Student: The target is a DUF1493 family protein from Enterobacteriaceae, and the sequence may cover just one domain of it: MAFLTYDTRLFHDLHLFGDTAEDVLEILQREFNVDMSPFQFNKYFPAEFSKDVKYIDKLNTLLFFKLDILASKYFTSIKKKVDEIYGNYHPLTLGMIEMSIMEKKWVSPIK
The binder is an antibody Fv, and the starting HC and LC are: VH: QVQLQESGGGLVQPRGSLKLSCAASGFKFSKDTMNWVRQAPGKGLEWVARIRTKVVNYATYYADSVRDRFTISRDDSQSMLYLQMNNLKTEDTGIYYCVRNLNLGIDDYWGQGTTLTVSS VL: DIQLTQSPSSLAVSAGEKVTMNCKSSQNLLGFFGFFTFLAWYRQKPGQSPKLLIYWASNRASGVPDRFTGSGSGTDFTLTISSVQAEDLAVYYCKQHLRGTTFGGGTKLEIK

Here is the predicted structure of the unmutated complex.
């Protein structure tokens, strides 16, 4: 596990998306009383069962079974698609989470 | 005292429609993700649908077996969860449970269930 | 999709015996940057709705007796009942929550 800093990104570095990312946001609202009304989920995370998540799951399956060596052209094609997917989402950092808890309102650098 | 009470089950012909309801009390319904889980007679549990809360725009998710036929919805002002089921098939037969999720995989309270039978 | 395979499908034991049942996942269930294993166990007594026993692989839910122990990690998980009692007659299900929600096929426990 990588060292966590305020610049650590939930989706890009910690691979939170879909259900687990939605859980975190609901916890912010319920347990920390953060006003999440300005929050836009799809700016930061792909939804569970989306096409983007299916590509990410394919890549993870290939890596788990060590098929990146045995099926290198297919792996390269899937990895390129997944890299593009990560580029389509704005980073959401641990620092943004902390600031939002302190402010009791969703705080985003994108205004 | 969390309470979840399902209702609206019954006997329906194939390709028919039915709407299930779940009345919730004893907790802040609007702050919790809700699920429907079903169980065919003598079979195991199958997750059917999930509806999130306002913070994630009431996002909805469906099992492949029911996608495009079932619609989950909620009314936070009345603390009600719904499942609209269209184009019903015999394999949809079973007990349908209303389930509260406390996040991070904790489905801590299940209702008593309501029975749907799809038969010609 | 993540598949969960439970074994055995059924078993019968005498009261007081130790019971072990297994759940195997098609994918590693460790998530949230390594802090949580998204595997839970439920007990469903005859004629009743399921009840949560174990969450995050090994955490006992409130009110669950100490004889129930969840263990395992990654893809291989175990529910152990250290001294089975008559009220433990039930079907036991594992569930994953890492990618959507999937249940295992269940293990039926009978008390002789």
């Amino acid at each position: 596990m990588a060292f966590l800093t305020y610049d650590t990104r939930l989706f890009h570095d910690l691979h939170l998306f879909g259900d687990t990312a939605e859980d975190v946001l609901e916890i912010l609202q319920r347990e920390f009383n953060v006003d999440m009304s300005p929050f836009q989920f799809n700016k930061y995370f792909p939804a569970e069962f989306s096409k983007d998540v299916k590509y990410i799951d394919k890549l993870n399956t290939l890596l788990f079974f060590k098929l990146d060596i045995l099926a290198s052209k297919y792996f390269t094609s899937i990895k390129k698609k997944v890299d593009e997917i990560y580029g389509n989402y704005h980073p959401l950092t641990l620092g943004m989470i902390e600031m939002s808890i302190m402010e009791k309102k969703w705080v985003s650098p994108i205004k | 005292q969390v309470q979840l009470q399902e209702s609206g089950g019954g006997l329906v012909q194939p390709r028919g429609s039915l709407k299930l309801s779940c009345a919730a009390s004893g907790f802040k319904f609007s702050k919790d993700t809700m699920n429907w889980v079903r169980q065919a007679p003598g079979k195991g549990l199958e997750w059917v649908a999930r509806i999130r809360t306002k913070v994630v725009n009431y996002a909805t998710y469906y099992a492949d077996s029911v996608r495009d036929r079932f619609t989950i919805s909620r009314d936070d002002s009345q603390s009600m969860l719904y499942l609209q089921m269209n184009n019903l098939k015999t394999e949809d037969t079973g007990i349908y449970y209303c389930v509260r999720n406390l996040n991070l995989g904790i489905d801590d309270y299940w209702g008593q269930g309501t029975t749907l039978t799809v038969s010609s | 999709d993540i598949q969960l395979t439970q074994s055995p499908s059924s078993l019968a034991v005498s009261a007081g015996e130790k019971v072990t049942m297994n759940c195997k996942s098609s994918q590693n269930l460790l998530g949230f940057f390594g802090f949580f294993t998204f595997l839970a166990w439920y007990r469903q007594k005859p004629g009743q709705s399921p009840k949560l026993l174990i969450y995050w692989a090994s955490n006992r839910a409130s009110g669950v007796p100490d004889r129930f122990t969840g263990s395992g990690s990654g893809t291989d998980f175990t529910l152990t009942i250290s001294s089975v009692q008559a009220e433990d007659l039930a079907v036991y299900y594992c569930k994953q929550h890492l990618r959507g929600t999937t249940f295992g096929g269940g293990t039926k426990l009978e008390i002789k």
Which part of the target does it face?

Tutor: Mostly helices. D19, E22, D23 and E26 make an acidic stretch, with L25, I27 and R30 close by. V53 and D57 are also helical, while M1, A2, L4, F17, E48 and F49 lie in loops. Residues are numbered sequentially along each chain. Everything here, structures and binding effects alike, is computed; nothing is measured.

Student: What holds the starting design there?

Tutor: In the model, HC R50 and R52 form salt bridges with the acidic stretch, and HC T33, T53 and N103 add hydrogen bonds. LC phenylalanines in CDR-L1 cover greasy residues such as L4 and L14, and LC R99 in CDR-L3 pairs with D57.

Student: Does HC T33I/N103I compromise recognition of the target? One residue is in CDR-H1, the other in CDR-H3.

Tutor: Yes, recognition is predicted to be compromised, and the template stays as it is. T33 hydrogen-bonds to E26, while N103 hydrogen-bonds to D23, E26 and R30 and packs against D23 and I27. Neither isoleucine is placed confidently. A likely reason is that isoleucine's side chain cannot hydrogen-bond, though the two replacements are not separated.

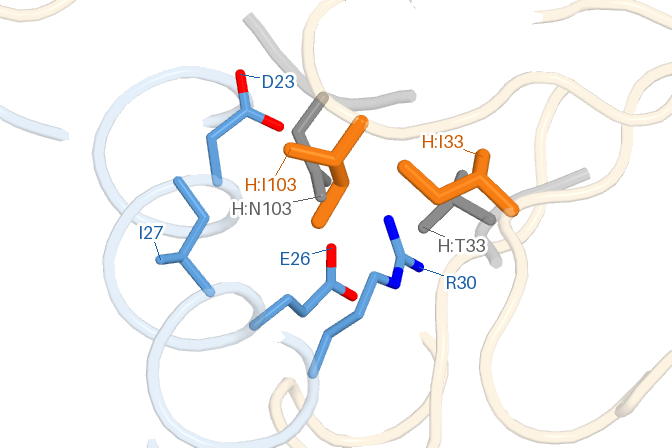
HC T33I/N103I near target D23, E26, I27 and R30, with old side chains gray, new ones orange and target residues blue. Here and below, any dashes link polar atoms that lie close in one sampled model; the text counts only contacts that most of the models share.

Student: Categorise HC D32Y/LC F35W, which pairs a CDR-H1 replacement with one in CDR-L1.

Tutor: Affinity-enhancing, by prediction, so this variant becomes the template. HC D32 has a salt bridge with R30; Y32 packs against R30 instead. LC W35 keeps F35's contacts with M1 and L4. Tryptophan's larger aromatic surface may help there, but the pair shares the credit.

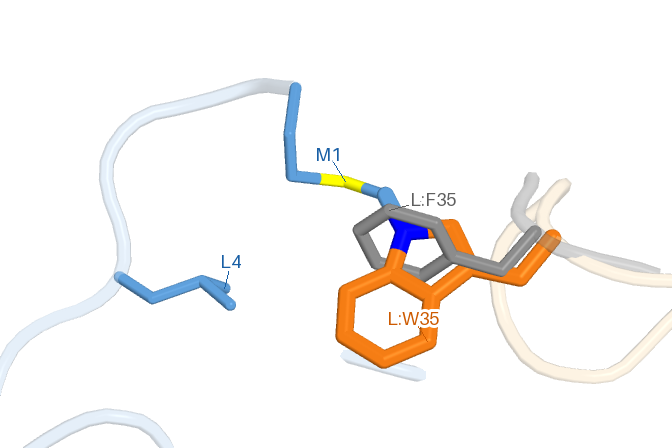
LC F35W beside target M1 and L4.

Student: Is the HC T53I/LC R99Y variant worth pursuing for binding? These sit in CDR-H2 and CDR-L3.

Tutor: No, it is predicted to bind worse, and the template is kept. HC I53 still packs against E26 but loses both hydrogen bonds to it, one from the backbone and one from the side chain. LC R99 now bridges E48 and D57, whereas Y99 only packs against F49. Losing the positive charge beside two acids probably contributes.

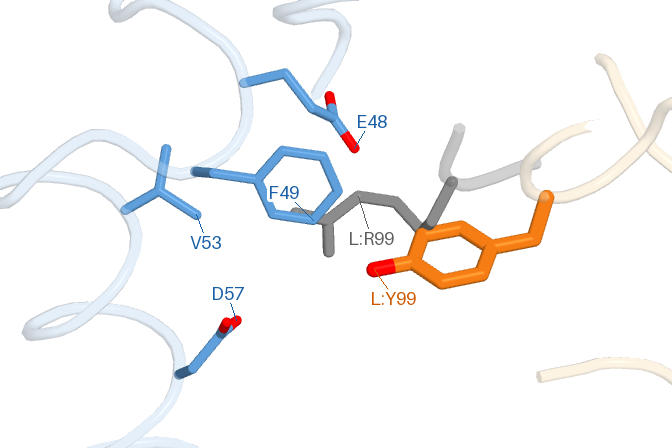
LC R99Y near target E48, F49, V53 and D57.

Student: Does HC N101P/LC R99F leave binding intact? That is CDR-H3 plus the same LC position.

Tutor: No, the model expects it to impair binding, so the template stands. HC N101 only grazes D23, and P101 makes no lasting contact. LC F99 packs against F49 and V53 but gives up the salt bridges to E48 and D57. HC R50 picks up a bridge to E48, and LC H97 and G100 gain hydrogen bonds to D23 and E48, yet these apparently do not make up the difference.

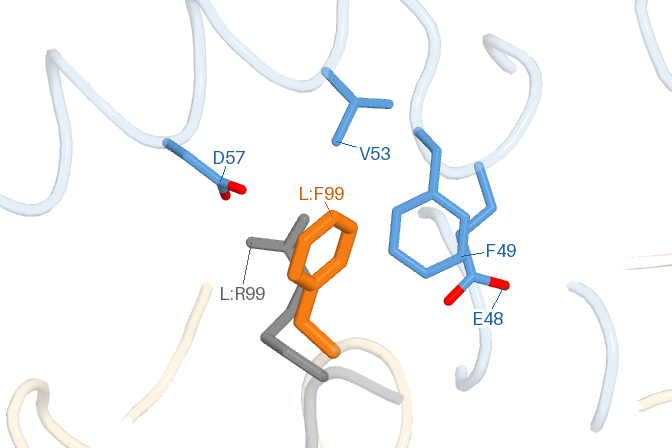
LC R99F near target E48, F49, V53 and D57.

Student: Does HC R52E/G105H compromise recognition? R52 is in CDR-H2, G105 in CDR-H3.

Tutor: Yes, severely, according to the prediction; the template is unchanged. R52 bridges D19, E22, D23 and E26 and also hydrogen-bonds to the backbone of D19. G105 has no steady contact. Neither new residue is placed with confidence. Putting a negative charge among four acids is the likely main problem, though G105H is not tested alone.

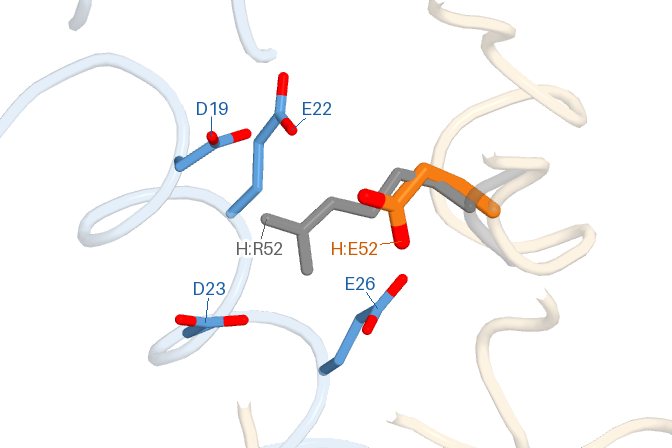
HC R52E near target D19, E22, D23 and E26, with the variant laid onto the earlier design's pose.

Student: Categorise HC L102W/LC R99D, in CDR-H3 and CDR-L3.

Tutor: Affinity-neutral, by prediction, and the template is retained. HC L102 merely brushes R30, while W102 packs against E31 and hydrogen-bonds to it. LC D99 loses R99's bridges to E48 and D57 and touches nothing steadily. The new HC contacts may offset that loss, but the paired test cannot show it.

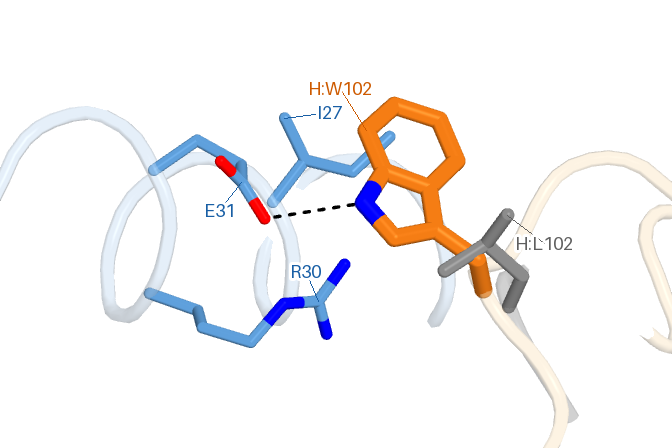
HC L102W near target I27, R30 and E31.

Student: Is the LC G31I/F33N variant worth pursuing for binding? Both replacements are in CDR-L1.

Tutor: Yes, it is predicted to bind better and becomes the template. G31 has no steady contact, whereas I31 packs against L16 and T20, plausibly because its greasy side chain suits L16. F33 packs against L14; N33 keeps that contact, adds A2, and forms a backbone-to-backbone hydrogen bond with A2. Neither replacement can claim the gain alone.

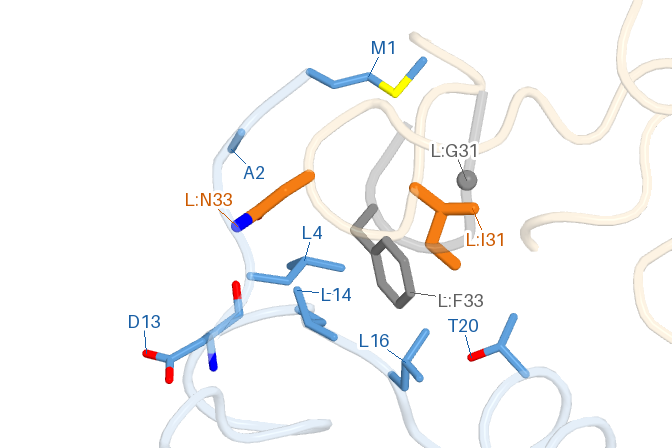
LC G31I/F33N near target M1, A2, L4, D13, L14, L16 and T20.

Student: Does HC N103T/LC R99Q leave binding intact? Both positions have come up before.

Tutor: No, it is predicted to impair binding badly, so the template holds. N103 has its hydrogen bonds to D23, E26 and R30, and R99 its bridges to E48 and D57. Neither T103 nor Q99 is placed confidently. Glutamine's lack of charge may matter at 99, but the damage cannot be divided between the two.

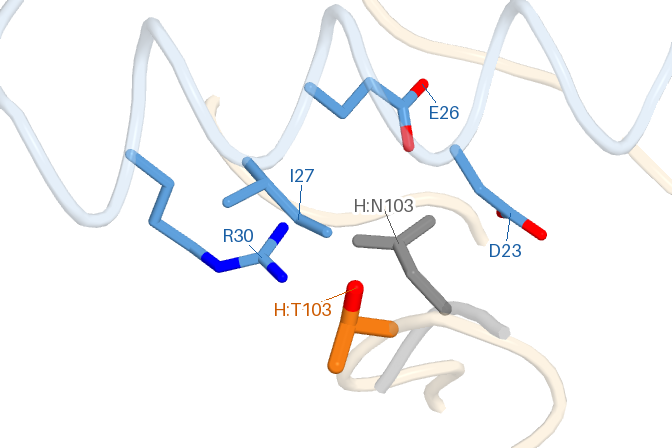
HC N103T near target D23, E26, I27 and R30.

Student: Does HC R50D/LC L98I compromise recognition? These are in CDR-H2 and CDR-L3.

Tutor: Yes, recognition is predicted to suffer, and the template remains. R50 forms a salt bridge with D19; D50 places a like charge close to it, which probably repels. LC L98 and I98 both barely reach T20, so the contacts point towards HC R50D, without proving it.

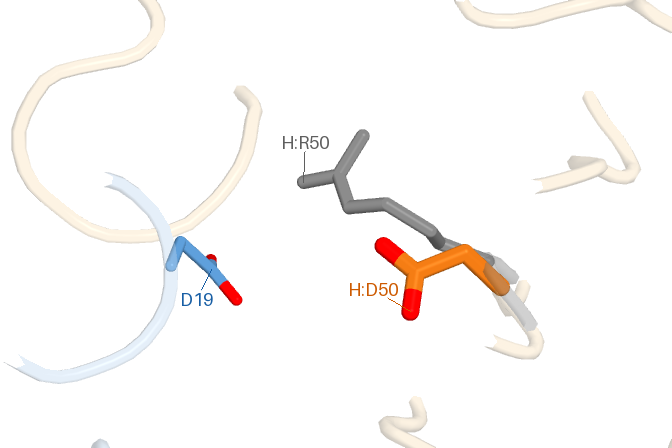
HC R50D near target D19.

Student: Categorise HC T33S/LC L98N, which revisits CDR-H1 and CDR-L3.

Tutor: Affinity-enhancing, by prediction, and it becomes the template. The contacts do not explain why. S33 keeps T33's hydrogen bond to E26, and N98 skims T20 just as L98 does. Elsewhere, LC I31 even loses T20, and N33 loses its backbone bond to A2 and its packing against L14.

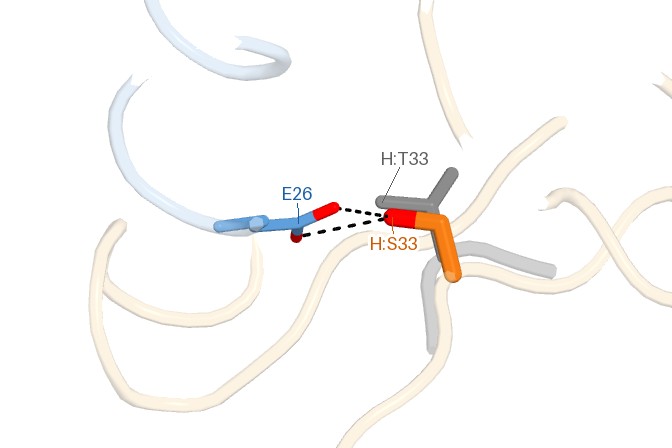
HC T33S near target E26.

Student: Is the HC A59S/LC R99K variant worth pursuing for binding? A59 is in CDR-H2, and lysine keeps the charge at LC 99.

Tutor: No, it is predicted to bind worse, and the template stays. HC S59 gains a hydrogen bond to E22, where A59 has only a glancing contact. LC K99 keeps the bridge to D57 but loses the one to E48 and the packing against F17. Charge alone may therefore not replace everything arginine does.

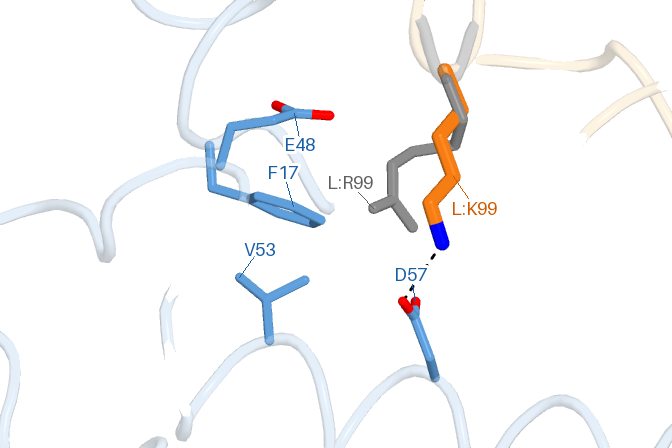
LC R99K near target F17, E48, V53 and D57.

Student: Does LC F32I/G34E leave binding intact? Both are in CDR-L1.

Tutor: Yes, essentially untouched in the prediction, so the template is kept. F32 packs against L14, while I32 only brushes H15 and N60. G34 has no steady contact, and E34 barely meets D13 and H15. N33 gains a hydrogen bond to the backbone of L14, but W35 loses one to the backbone of A2. Gains and losses seem to balance.

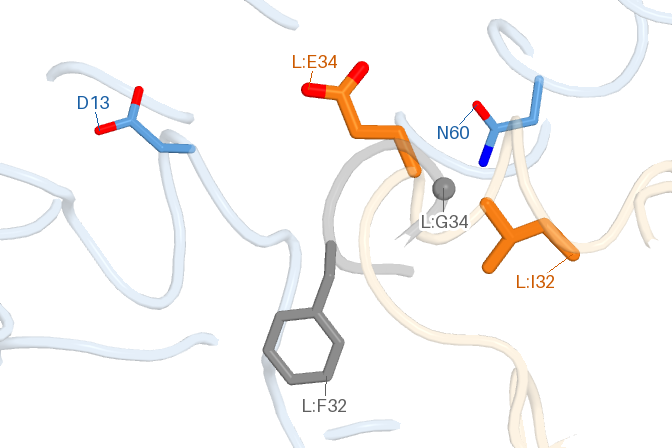
LC F32I/G34E near target D13 and N60, with the old binder laid onto the new pose.

Student: Does HC L104V/LC N33V compromise recognition? That is CDR-H3 with CDR-L1.

Tutor: Yes, by a large margin in the prediction, and the template is unchanged. V104 keeps the backbone hydrogen bond to D23 but loses L104's packing against I27, as might be expected of a smaller side chain. HC N103 also loses its contacts with D23. LC N33 and V33 both touch the target only lightly, though V33's share is unknown.

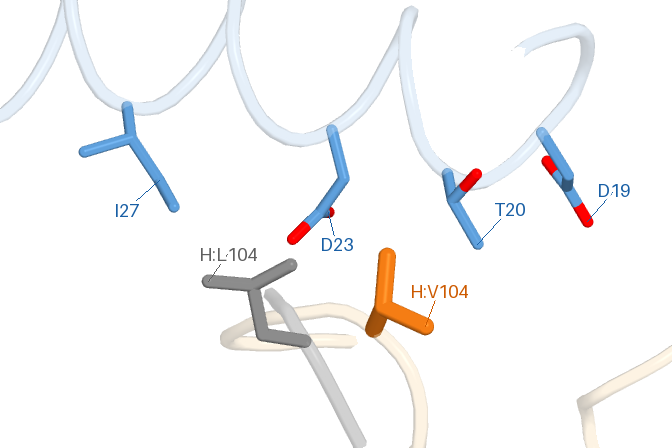
HC L104V near target D19, T20, D23 and I27.

Student: Categorise LC N28K/F38W, again in CDR-L1.

Tutor: Affinity-neutral, by prediction, so the template stands. Neither N28 nor K28 has a steady contact. F38 packs against T20, but W38 only grazes it, so the extra aromatic size brings no visible benefit. F32 gains F3, while W35 loses its hydrogen bond to the backbone of A2.

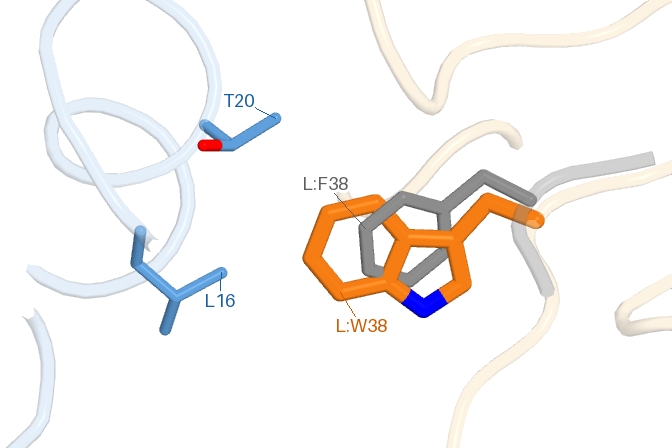
LC F38W near target L16 and T20.

Student: Which design comes out on top?

Tutor: The HC T33S/LC L98N variant, which also carries HC D32Y and LC G31I, F33N and F35W. It is predicted to bind far better than the start. Its HC and LC are: VH: QVQLQESGGGLVQPRGSLKLSCAASGFKFSKYSMNWVRQAPGKGLEWVARIRTKVVNYATYYADSVRDRFTISRDDSQSMLYLQMNNLKTEDTGIYYCVRNLNLGIDDYWGQGTTLTVSS VL: DIQLTQSPSSLAVSAGEKVTMNCKSSQNLLIFNGWFTFLAWYRQKPGQSPKLLIYWASNRASGVPDRFTGSGSGTDFTLTISSVQAEDLAVYYCKQHNRGTTFGGGTKLEIK

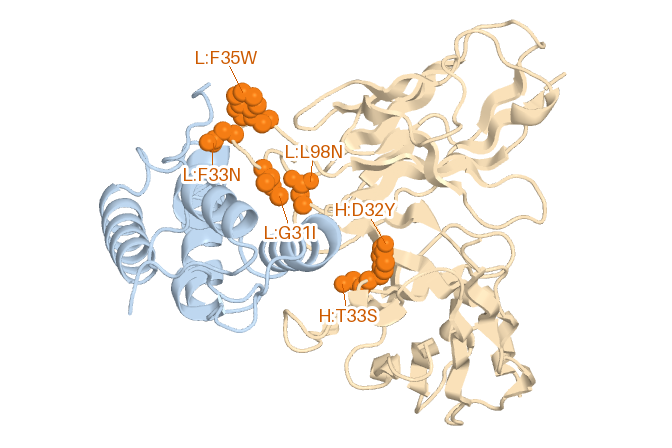
The whole final complex, with the target pale blue, the binder pale orange and side chains that differ from the start shown as orange spheres.

Student: So what does this target want from a binder?

Tutor: Above all, the predictions favor positive charge against the acidic stretch: arginine at HC 50 and 52, with acidic residues avoided at both. HC 103 favors asparagine, since isoleucine and threonine both appear in losing pairs, and HC 104 favors leucine over valine. At HC 33, a small hydroxyl side chain looks better than isoleucine. HC Y32 against R30 and LC W35 near L4 arrive together, so their separate worth is open.

LC 99 favors arginine, which reaches E48, D57 and F17. Tyrosine, phenylalanine, glutamine and lysine all sit in losing pairs, although aspartate passes as neutral alongside HC L102W. In CDR-L1, I31 with N33 is favored as a pair, while positions 32 and 38 seem more tolerant. LC 98 barely touches the target, so its preference for asparagine remains unexplained. Since every variant here carries two replacements, single changes would be the way to settle these doubts.